Engineer: The target is a flowering-plant profilin, with this sequence: MSWQTYVDEHLLCDIDGQRLTAAAILGHDGAVWAQSDAFPQVKPEEISAIMNDFSEPGSLAPTGLPRRYKIHGYPSFSFKPSPGLTHITGPGGVTIKKTNLSIIIGIYDEPMTPGQCNMVVERLGDYLVEQGF
The starting binder is this minibinder: GYRVEPKIVAKARGGNYIMFAVEVPDEDDPDVVYDFDVRVYKEDGRYRIDAEAYRLRRDDDGWWPAERIDEDSEWFRYAKEKIEELIREYL

Predicted complex (target, then binder):
């Protein structure tokens, strides 16, 4: 199964009438394994900050480059995006799940809830971890 | 006592579990919600329920930054019991 299939069929799927706005699977170094058409560019320093927060939870506290984050499931968080995420115009959020080899990112707008977003991302994350990824 | 009124906002099957997304509104602040990620495993004819919770506060930009709830807290244990009662109707 291709990485794009995981994004298109397992992240961008319908969950109780709702759907992620954008999604991606990245390597721990920020390399894009697959992404949806609308997925924003994530800066290298944002990837580094994400990876550091998984190692030291709470490390994204404001120092020079403040980020807001949300922690869901096994190590995940959300951040207030830089201008590169401008196509996300309404209220919403982001769930980020770290696996053994990857980062899964799901972005949603309201009326999708944080819990629905977490479910989609965490479910794929659990599967990838089980498969050794 | 605590006022915990959980609402199931999603249900899906995973590999060897059923997952529920459950939201609990804050008693006082309409911009605060508690999000529970619940995984239900069936092991040897019994259910094992794992839950993690996050406190989310909607900010002025409409984003929902989150903070993990201490699983040893009295509130978490109480809320989990109420959620298990609710979920049992769907098992």
């Amino acid at each position: 199964m291709s990485w794009q299939t995981y994004v298109d069929e397992h992240l961008l799927c319908d969950i109780d009438g709702q759907r992620l706005t954008a999604a991606a699977i990245l390597g721990h170094d920020g390399a894009v394994w697959a992404q949806s058409d609308a997925f924003p560019q994530v800066k290298p320093e944002e990837i580094s900050a994400i990876m550091n927060d998984f190692s030291e939870p709470g490390s994204l506290a404001p120092t020079g480059l403040p980020r807001r984050y949300k922690i869901h499931g096994y190590p995940s968080f959300s951040f207030k995006p830089s201008p590169g995420l401008t196509h996300i115009t309404g209220p919403g959020g982001v769930t980020i799940k770290k696996t053994n080899l990857s980062i899964i990112i799901g972005i949603y707008d309201e009326p999708m809830t944080p819990g629905q977003c977490n479910m989609v991302v965490e479910r794929l994350g659990d599967y990838l971890v089980e498969q050794g990824f | 006592g605590y006022r915990v009124e959980p609402k199931i906002v999603a249900k899906a099957r995973g590999g060897n579990y059923i997952m529920f997304a459950v939201e609990v509104p804050d008693e006082d602040d309409p911009d605060v919600v508690y999000d529970f990620d619940v995984r239900v495993y069936k092991e040897d004819g019994r259910y094992r329920i794992d839950a993690e919770a996050y406190r989310l506060r909607r900010d002025d930009d409409g984003w929902w930054p989150a903070e993990r709830i201490d699983e040893d807290s009295e509130w978490f244990r109480y809320a989990k019991e109420k959620i298990e009662e609710l979920i049992r109707e769907y098992l």
How does it sit?

Analyst: All structures and outcomes here are computed predictions, not measurements. The binder lays its sheet against a target helix. Binder A10, A12 and M19 surround target M119, while binder R39 forms salt bridges with target E122 and D126. Binder D37 sits near the like-charged target E122. A binder loop adds W63 against target P81, G93 and V94, and W64 against target E110 and P114.

Engineer: Do the binder substitutions D59→Y and W64→S hurt or help binding?

Analyst: They are predicted to help, and become the parent. Binder S64 gives up tryptophan's contacts, and Y59 only grazes target P91. However, binder W63 now rests against target Y108 and P114, so removing its bulky neighbour may let it settle differently.

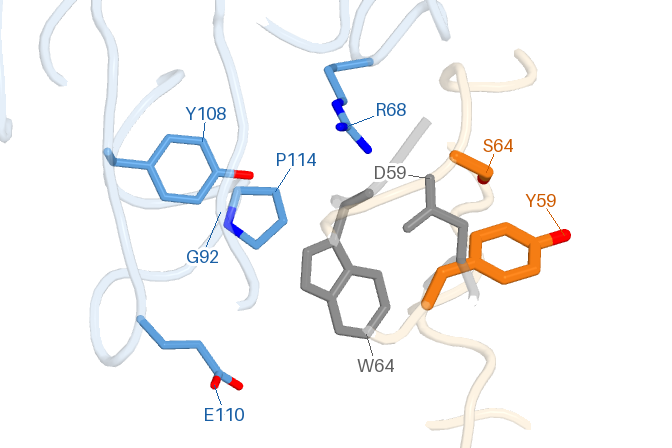
W64→S and D59→Y with target R68, Y108, E110 and P114; old side chains are gray, new ones orange and target residues blue. Throughout, dashed lines are the polar contacts of just the one model drawn; the text counts only contacts that most of the models share.

Engineer: Is it a worse binder with A12→D, S64→L, R68→K and F76→Y?

Analyst: No, it is predicted to bind better, and all four carry forward. Binder A12 merely lies against target R123, whereas D12 forms a salt bridge with it. The other three make no lasting target contact, so charge pairing is the likeliest explanation, though it is not isolated.

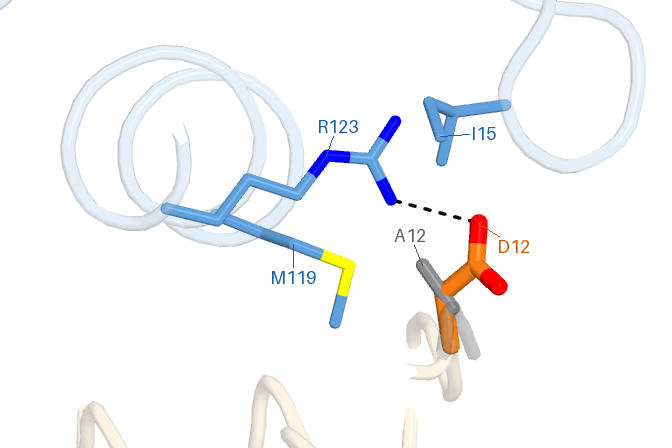
A12→D with target I15, M119 and R123.

Engineer: Is a variant with W63→I and P65→I likely to gain or lose affinity?

Analyst: Likely to lose a great deal. Binder W63 hydrogen-bonds to target Y108 and covers P114; isoleucine, smaller and without a side-chain donor, does neither. Binder I65 also loses proline's contact with target G64 and L65, and the binder moves.

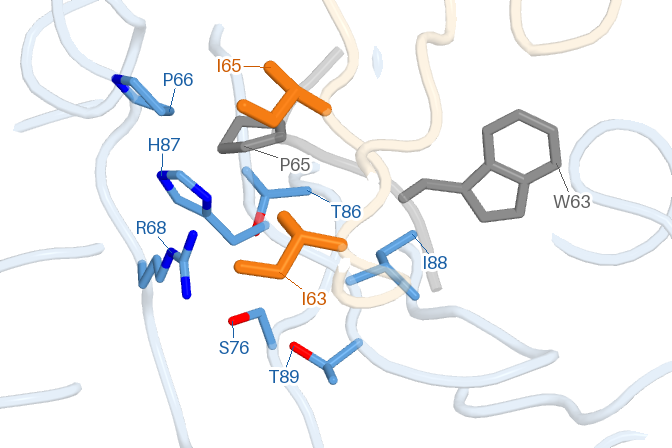
W63→I and P65→I near target R68, S76 and H87, with the old binder overlaid on the new pose.

Engineer: What happens to binding with A10→D and D37→Q?

Analyst: It probably deteriorates sharply. Binder Q37 removes the like charge near target E122 and hydrogen-bonds to the backbone of target G115 and M119, yet the pose changes. Binder D10 puts a charge against nonpolar target M119, which may outweigh those bonds.

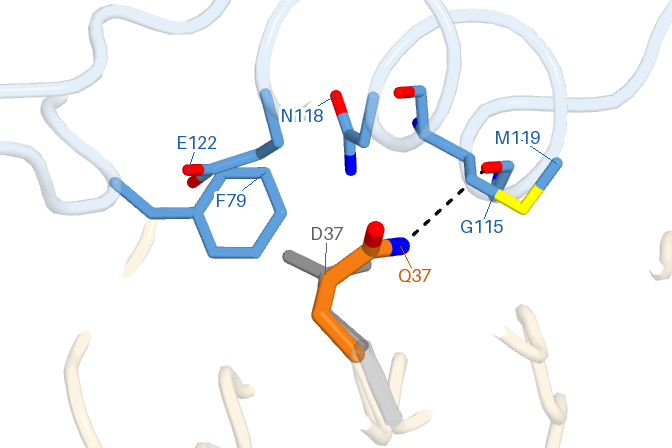
D37→Q with target G115, N118, M119 and E122.

Engineer: How do V9→N, N16→W, D37→H and D61→V change affinity?

Analyst: They probably lower it greatly. Binder W16 gains contact with target D126 and E130, and H37 bonds to target N118 and E122. But the binder repositions, losing the backbone hydrogen bonds from its V9 to target Q116 and its D61 to target G92. Blame cannot be apportioned.

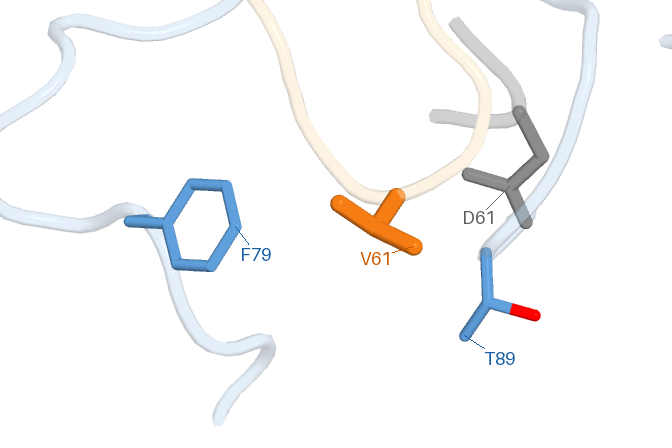
D61→V with target F79 and T89, the old binder overlaid on the new pose.

Engineer: Do D12→N and D35→E represent an improvement?

Analyst: No, a large predicted regression. Neutral binder N12 loses the salt bridge to target R123. Binder D35 hydrogen-bonds to target N118 and the G115 backbone, while the longer E35 only skims them. The pose shifts, and binder V9 loses its backbone bond.

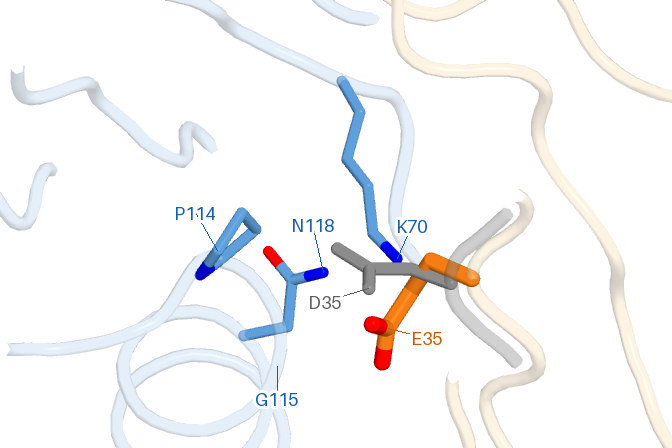
D35→E with target K70, P114, G115 and N118.

Engineer: Do D35→N and A66→S help or hurt?

Analyst: They help in the prediction, giving a new parent. Binder S66 hydrogen-bonds to the backbone of target I71, where alanine has no steady partner. Binder N35 drops aspartate's hydrogen bonds, so those appear dispensable. The serine hydroxyl may account for the gain.

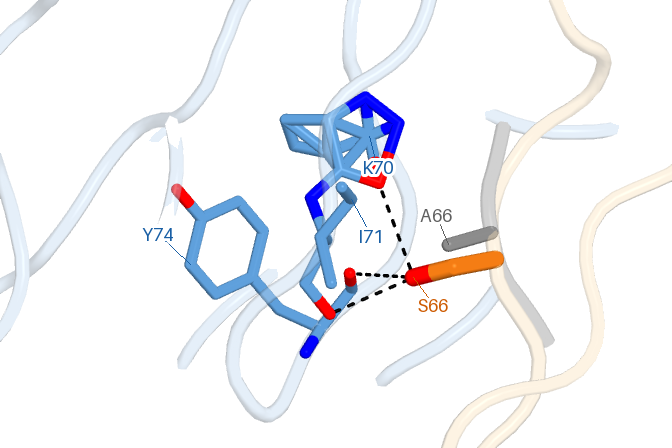
A66→S with target K70, I71 and Y74.

Engineer: Does it bind worse than that parent with A10→M and K11→R?

Analyst: Yes, predicted binding is worse. Binder M10 reaches beyond target M119 to I15 and Q116, but the pose moves and binder V9 loses its backbone bond to target Q116. Binder R11, like lysine, just brushes target M119. Methionine may be too bulky here.

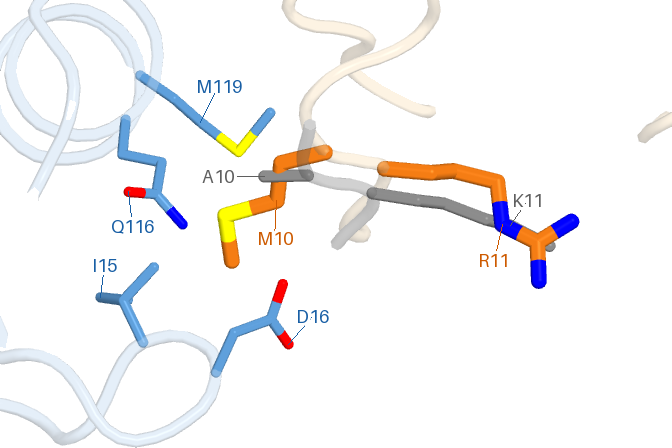
A10→M and K11→R with target I15, D16, Q116 and M119.

Engineer: Would A10→M with Y41→F gain or lose affinity?

Analyst: It is expected to lose a lot. Binder M10 makes the same extra contacts, the pose again shifts, and binder D61 leaves target P91. Binder position 41 has no steady target contact either way. Crowding at position 10 remains plausible but unproven.

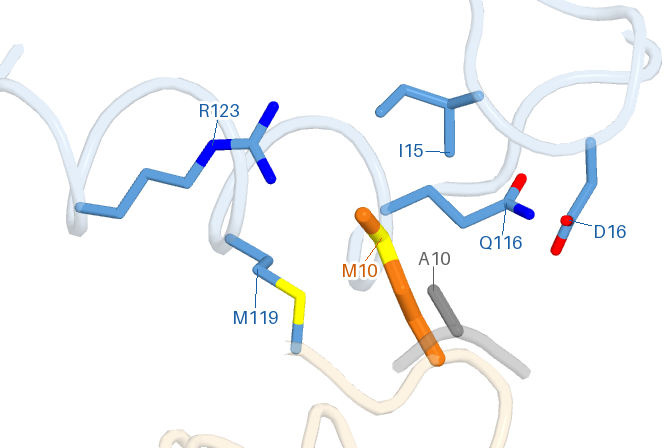
A10→M with target I15, Q116 and M119.

Engineer: What becomes of binding with R13→H and W63→Y?

Analyst: It probably stays level, and the parent is kept. Binder Y63 covers target P114 as tryptophan does, suggesting that another aromatic ring can serve. Binder H13 loses the backbone bond to target R123, perhaps offset by new contacts in the shifted pose, including binder A21 against target M119.

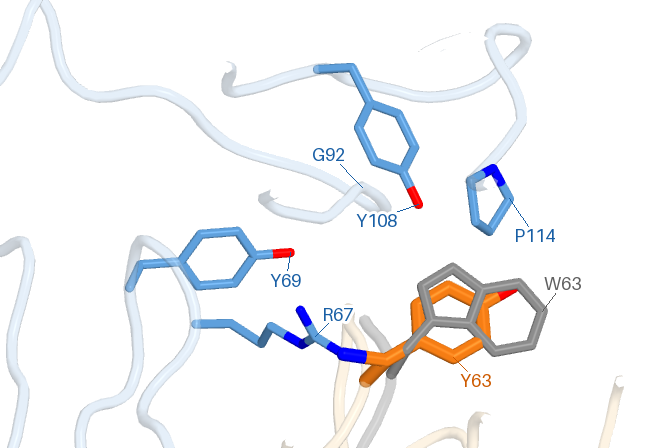
W63→Y with target Y69, G92, Y108 and P114.

Engineer: How do N16→G and Y41→F affect affinity?

Analyst: They probably lower it. Neither binder position holds the target before or after, so contacts do not explain this. Glycine's flexibility or the missing tyrosine hydroxyl might affect the binder's own fold.

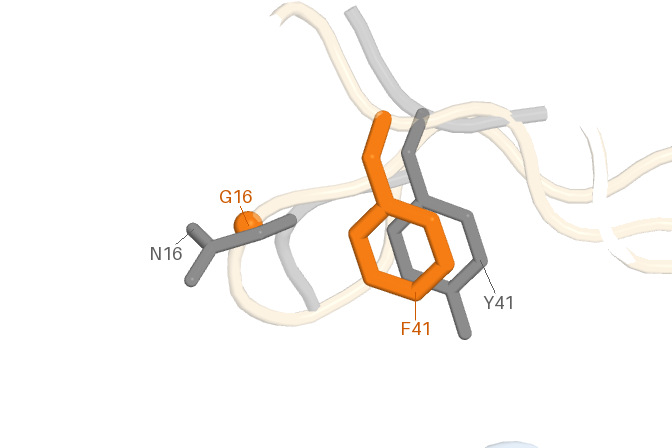
N16→G and Y41→F, with no target residue close enough to draw.

Engineer: Are D37→N and S66→N an improvement?

Analyst: No, the prediction is a steep regression. Binder N37 removes the like charge near target E122 but makes only glancing contact. Binder N66 loses the bond to the target I71 backbone, which may need serine's short reach.

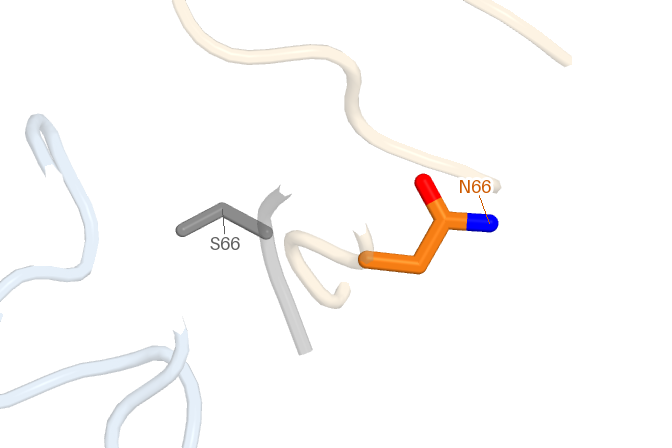
S66→N, with the old binder overlaid on the new pose and no target residue close enough to draw.

Engineer: Do D61→I and P65→W hurt or help?

Analyst: They are predicted to hurt badly. Binder I61 loses contact with target P91 and the backbone bond to G92, though binder W63 picks up that bond as the pose moves. W65 finds no stable partner. Aspartate and proline may help shape this binder loop.

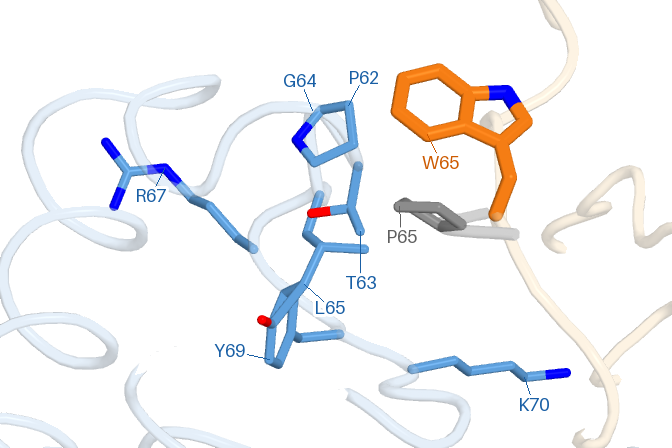
P65→W with target G64, L65, R67 and K70.

Engineer: Is it a worse binder with D12→N and E52→K?

Analyst: Yes, far worse in the model. Binder N12 hydrogen-bonds to target R123 but cannot form a salt bridge, and K52, like glutamate, has no steady target contact. The binder shifts, pulling its D61 off target P91 and G92. Both trials with D12→N fall steeply, suggesting that the charge matters.

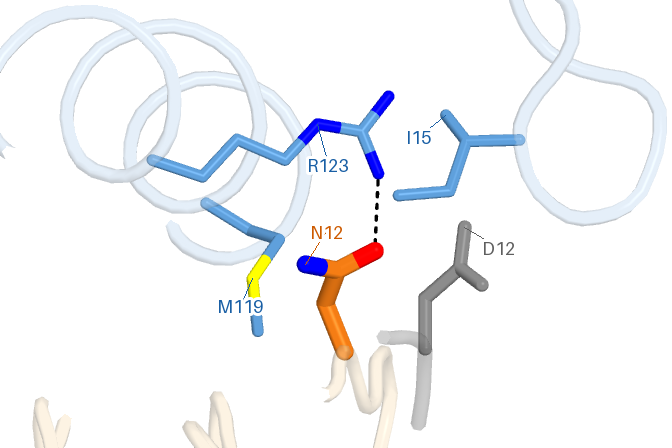
D12→N with target I15, M119 and R123.

Engineer: Is affinity likely to rise or fall with E23→L and Y54→I?

Analyst: Likely to fall a long way. Binder L23 makes firmer contact with target T113, but I54 loses tyrosine's contact with target G73. A flat ring may suit the exposed backbone at a glycine. The pose changes, breaking binder D61's bond to target G92.

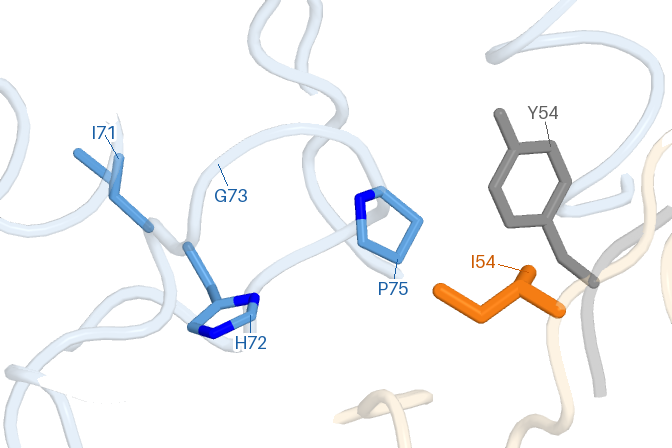
Y54→I with target I71, H72, G73 and P75.

Engineer: What happens with V9→I, M19→R, E52→K and S66→D?

Analyst: Binding probably deteriorates severely. Binder I9 keeps its backbone bond and adds packing, and K52 again finds no partner. Binder R19 pairs with target D126, but in the shifted pose binder Y17 loses its packing there and R39 loses its bridge to target E122. The added arginine may compete with them. Binder D66 also forfeits the bond to target I71.

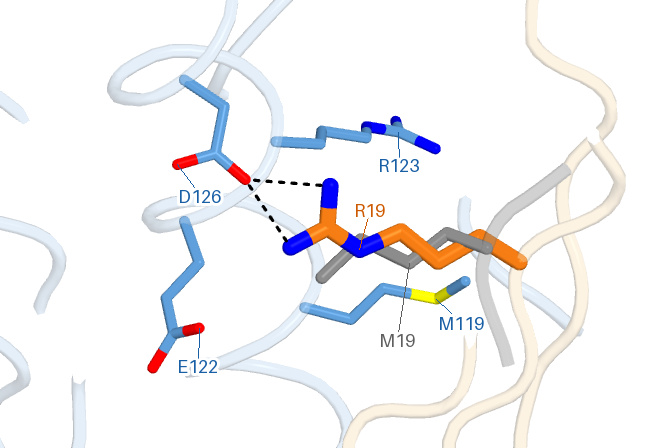
M19→R with target M119, E122, R123 and D126.

Engineer: Which design comes out best?

Analyst: The parent carrying A12→D, D35→N, D59→Y, W64→L, A66→S, R68→K and F76→Y, with a confidently modelled interface and far better predicted binding than the start: GYRVEPKIVAKDRGGNYIMFAVEVPDEDDPDVVYNFDVRVYKEDGRYRIDAEAYRLRRYDDGWLPSEKIDEDSEWYRYAKEKIEELIREYL

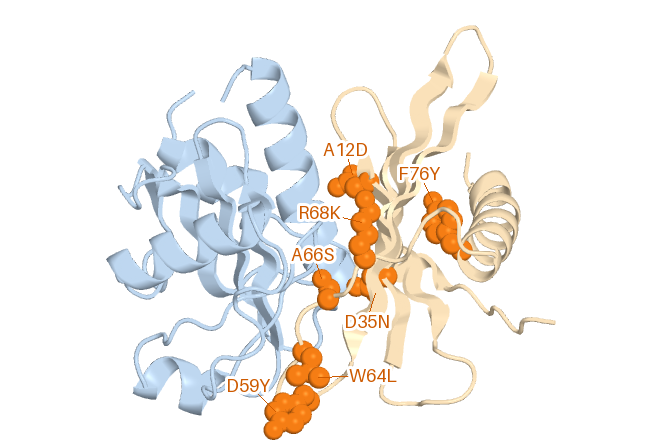
The final complex, with the target pale blue, the binder pale orange and side chains that differ from the start as orange spheres.

Engineer: So what does this target want from a binder?

Analyst: The predictions favor a close fit along its helix, with small binder A10 and flexible, nonpolar M19 against target M119, and A21 against target G115. Complementary charges flank that patch: binder D12 for target R123, and binder R39 for target E122 and D126, with binder Y17 also bonding to D126.

Elsewhere they favor an aromatic at binder 63 over target P114, tyrosine at binder 54 against target G73, and serine at binder 66 for the target I71 backbone. The backbone bonds from binder V9 to target Q116 and binder D61 to target G92 are worth preserving.

They disfavor bulk or charge at binder 10, neutralizing 12, branched aliphatic residues at 54, 61 or 63, and longer side chains at 66. No variant replacing binder D37 improves, despite its like-charged target neighbour. Every trial combines substitutions, so these preferences are inferences, but added contacts repeatedly fail to pay when the binder moves and gives up existing ones.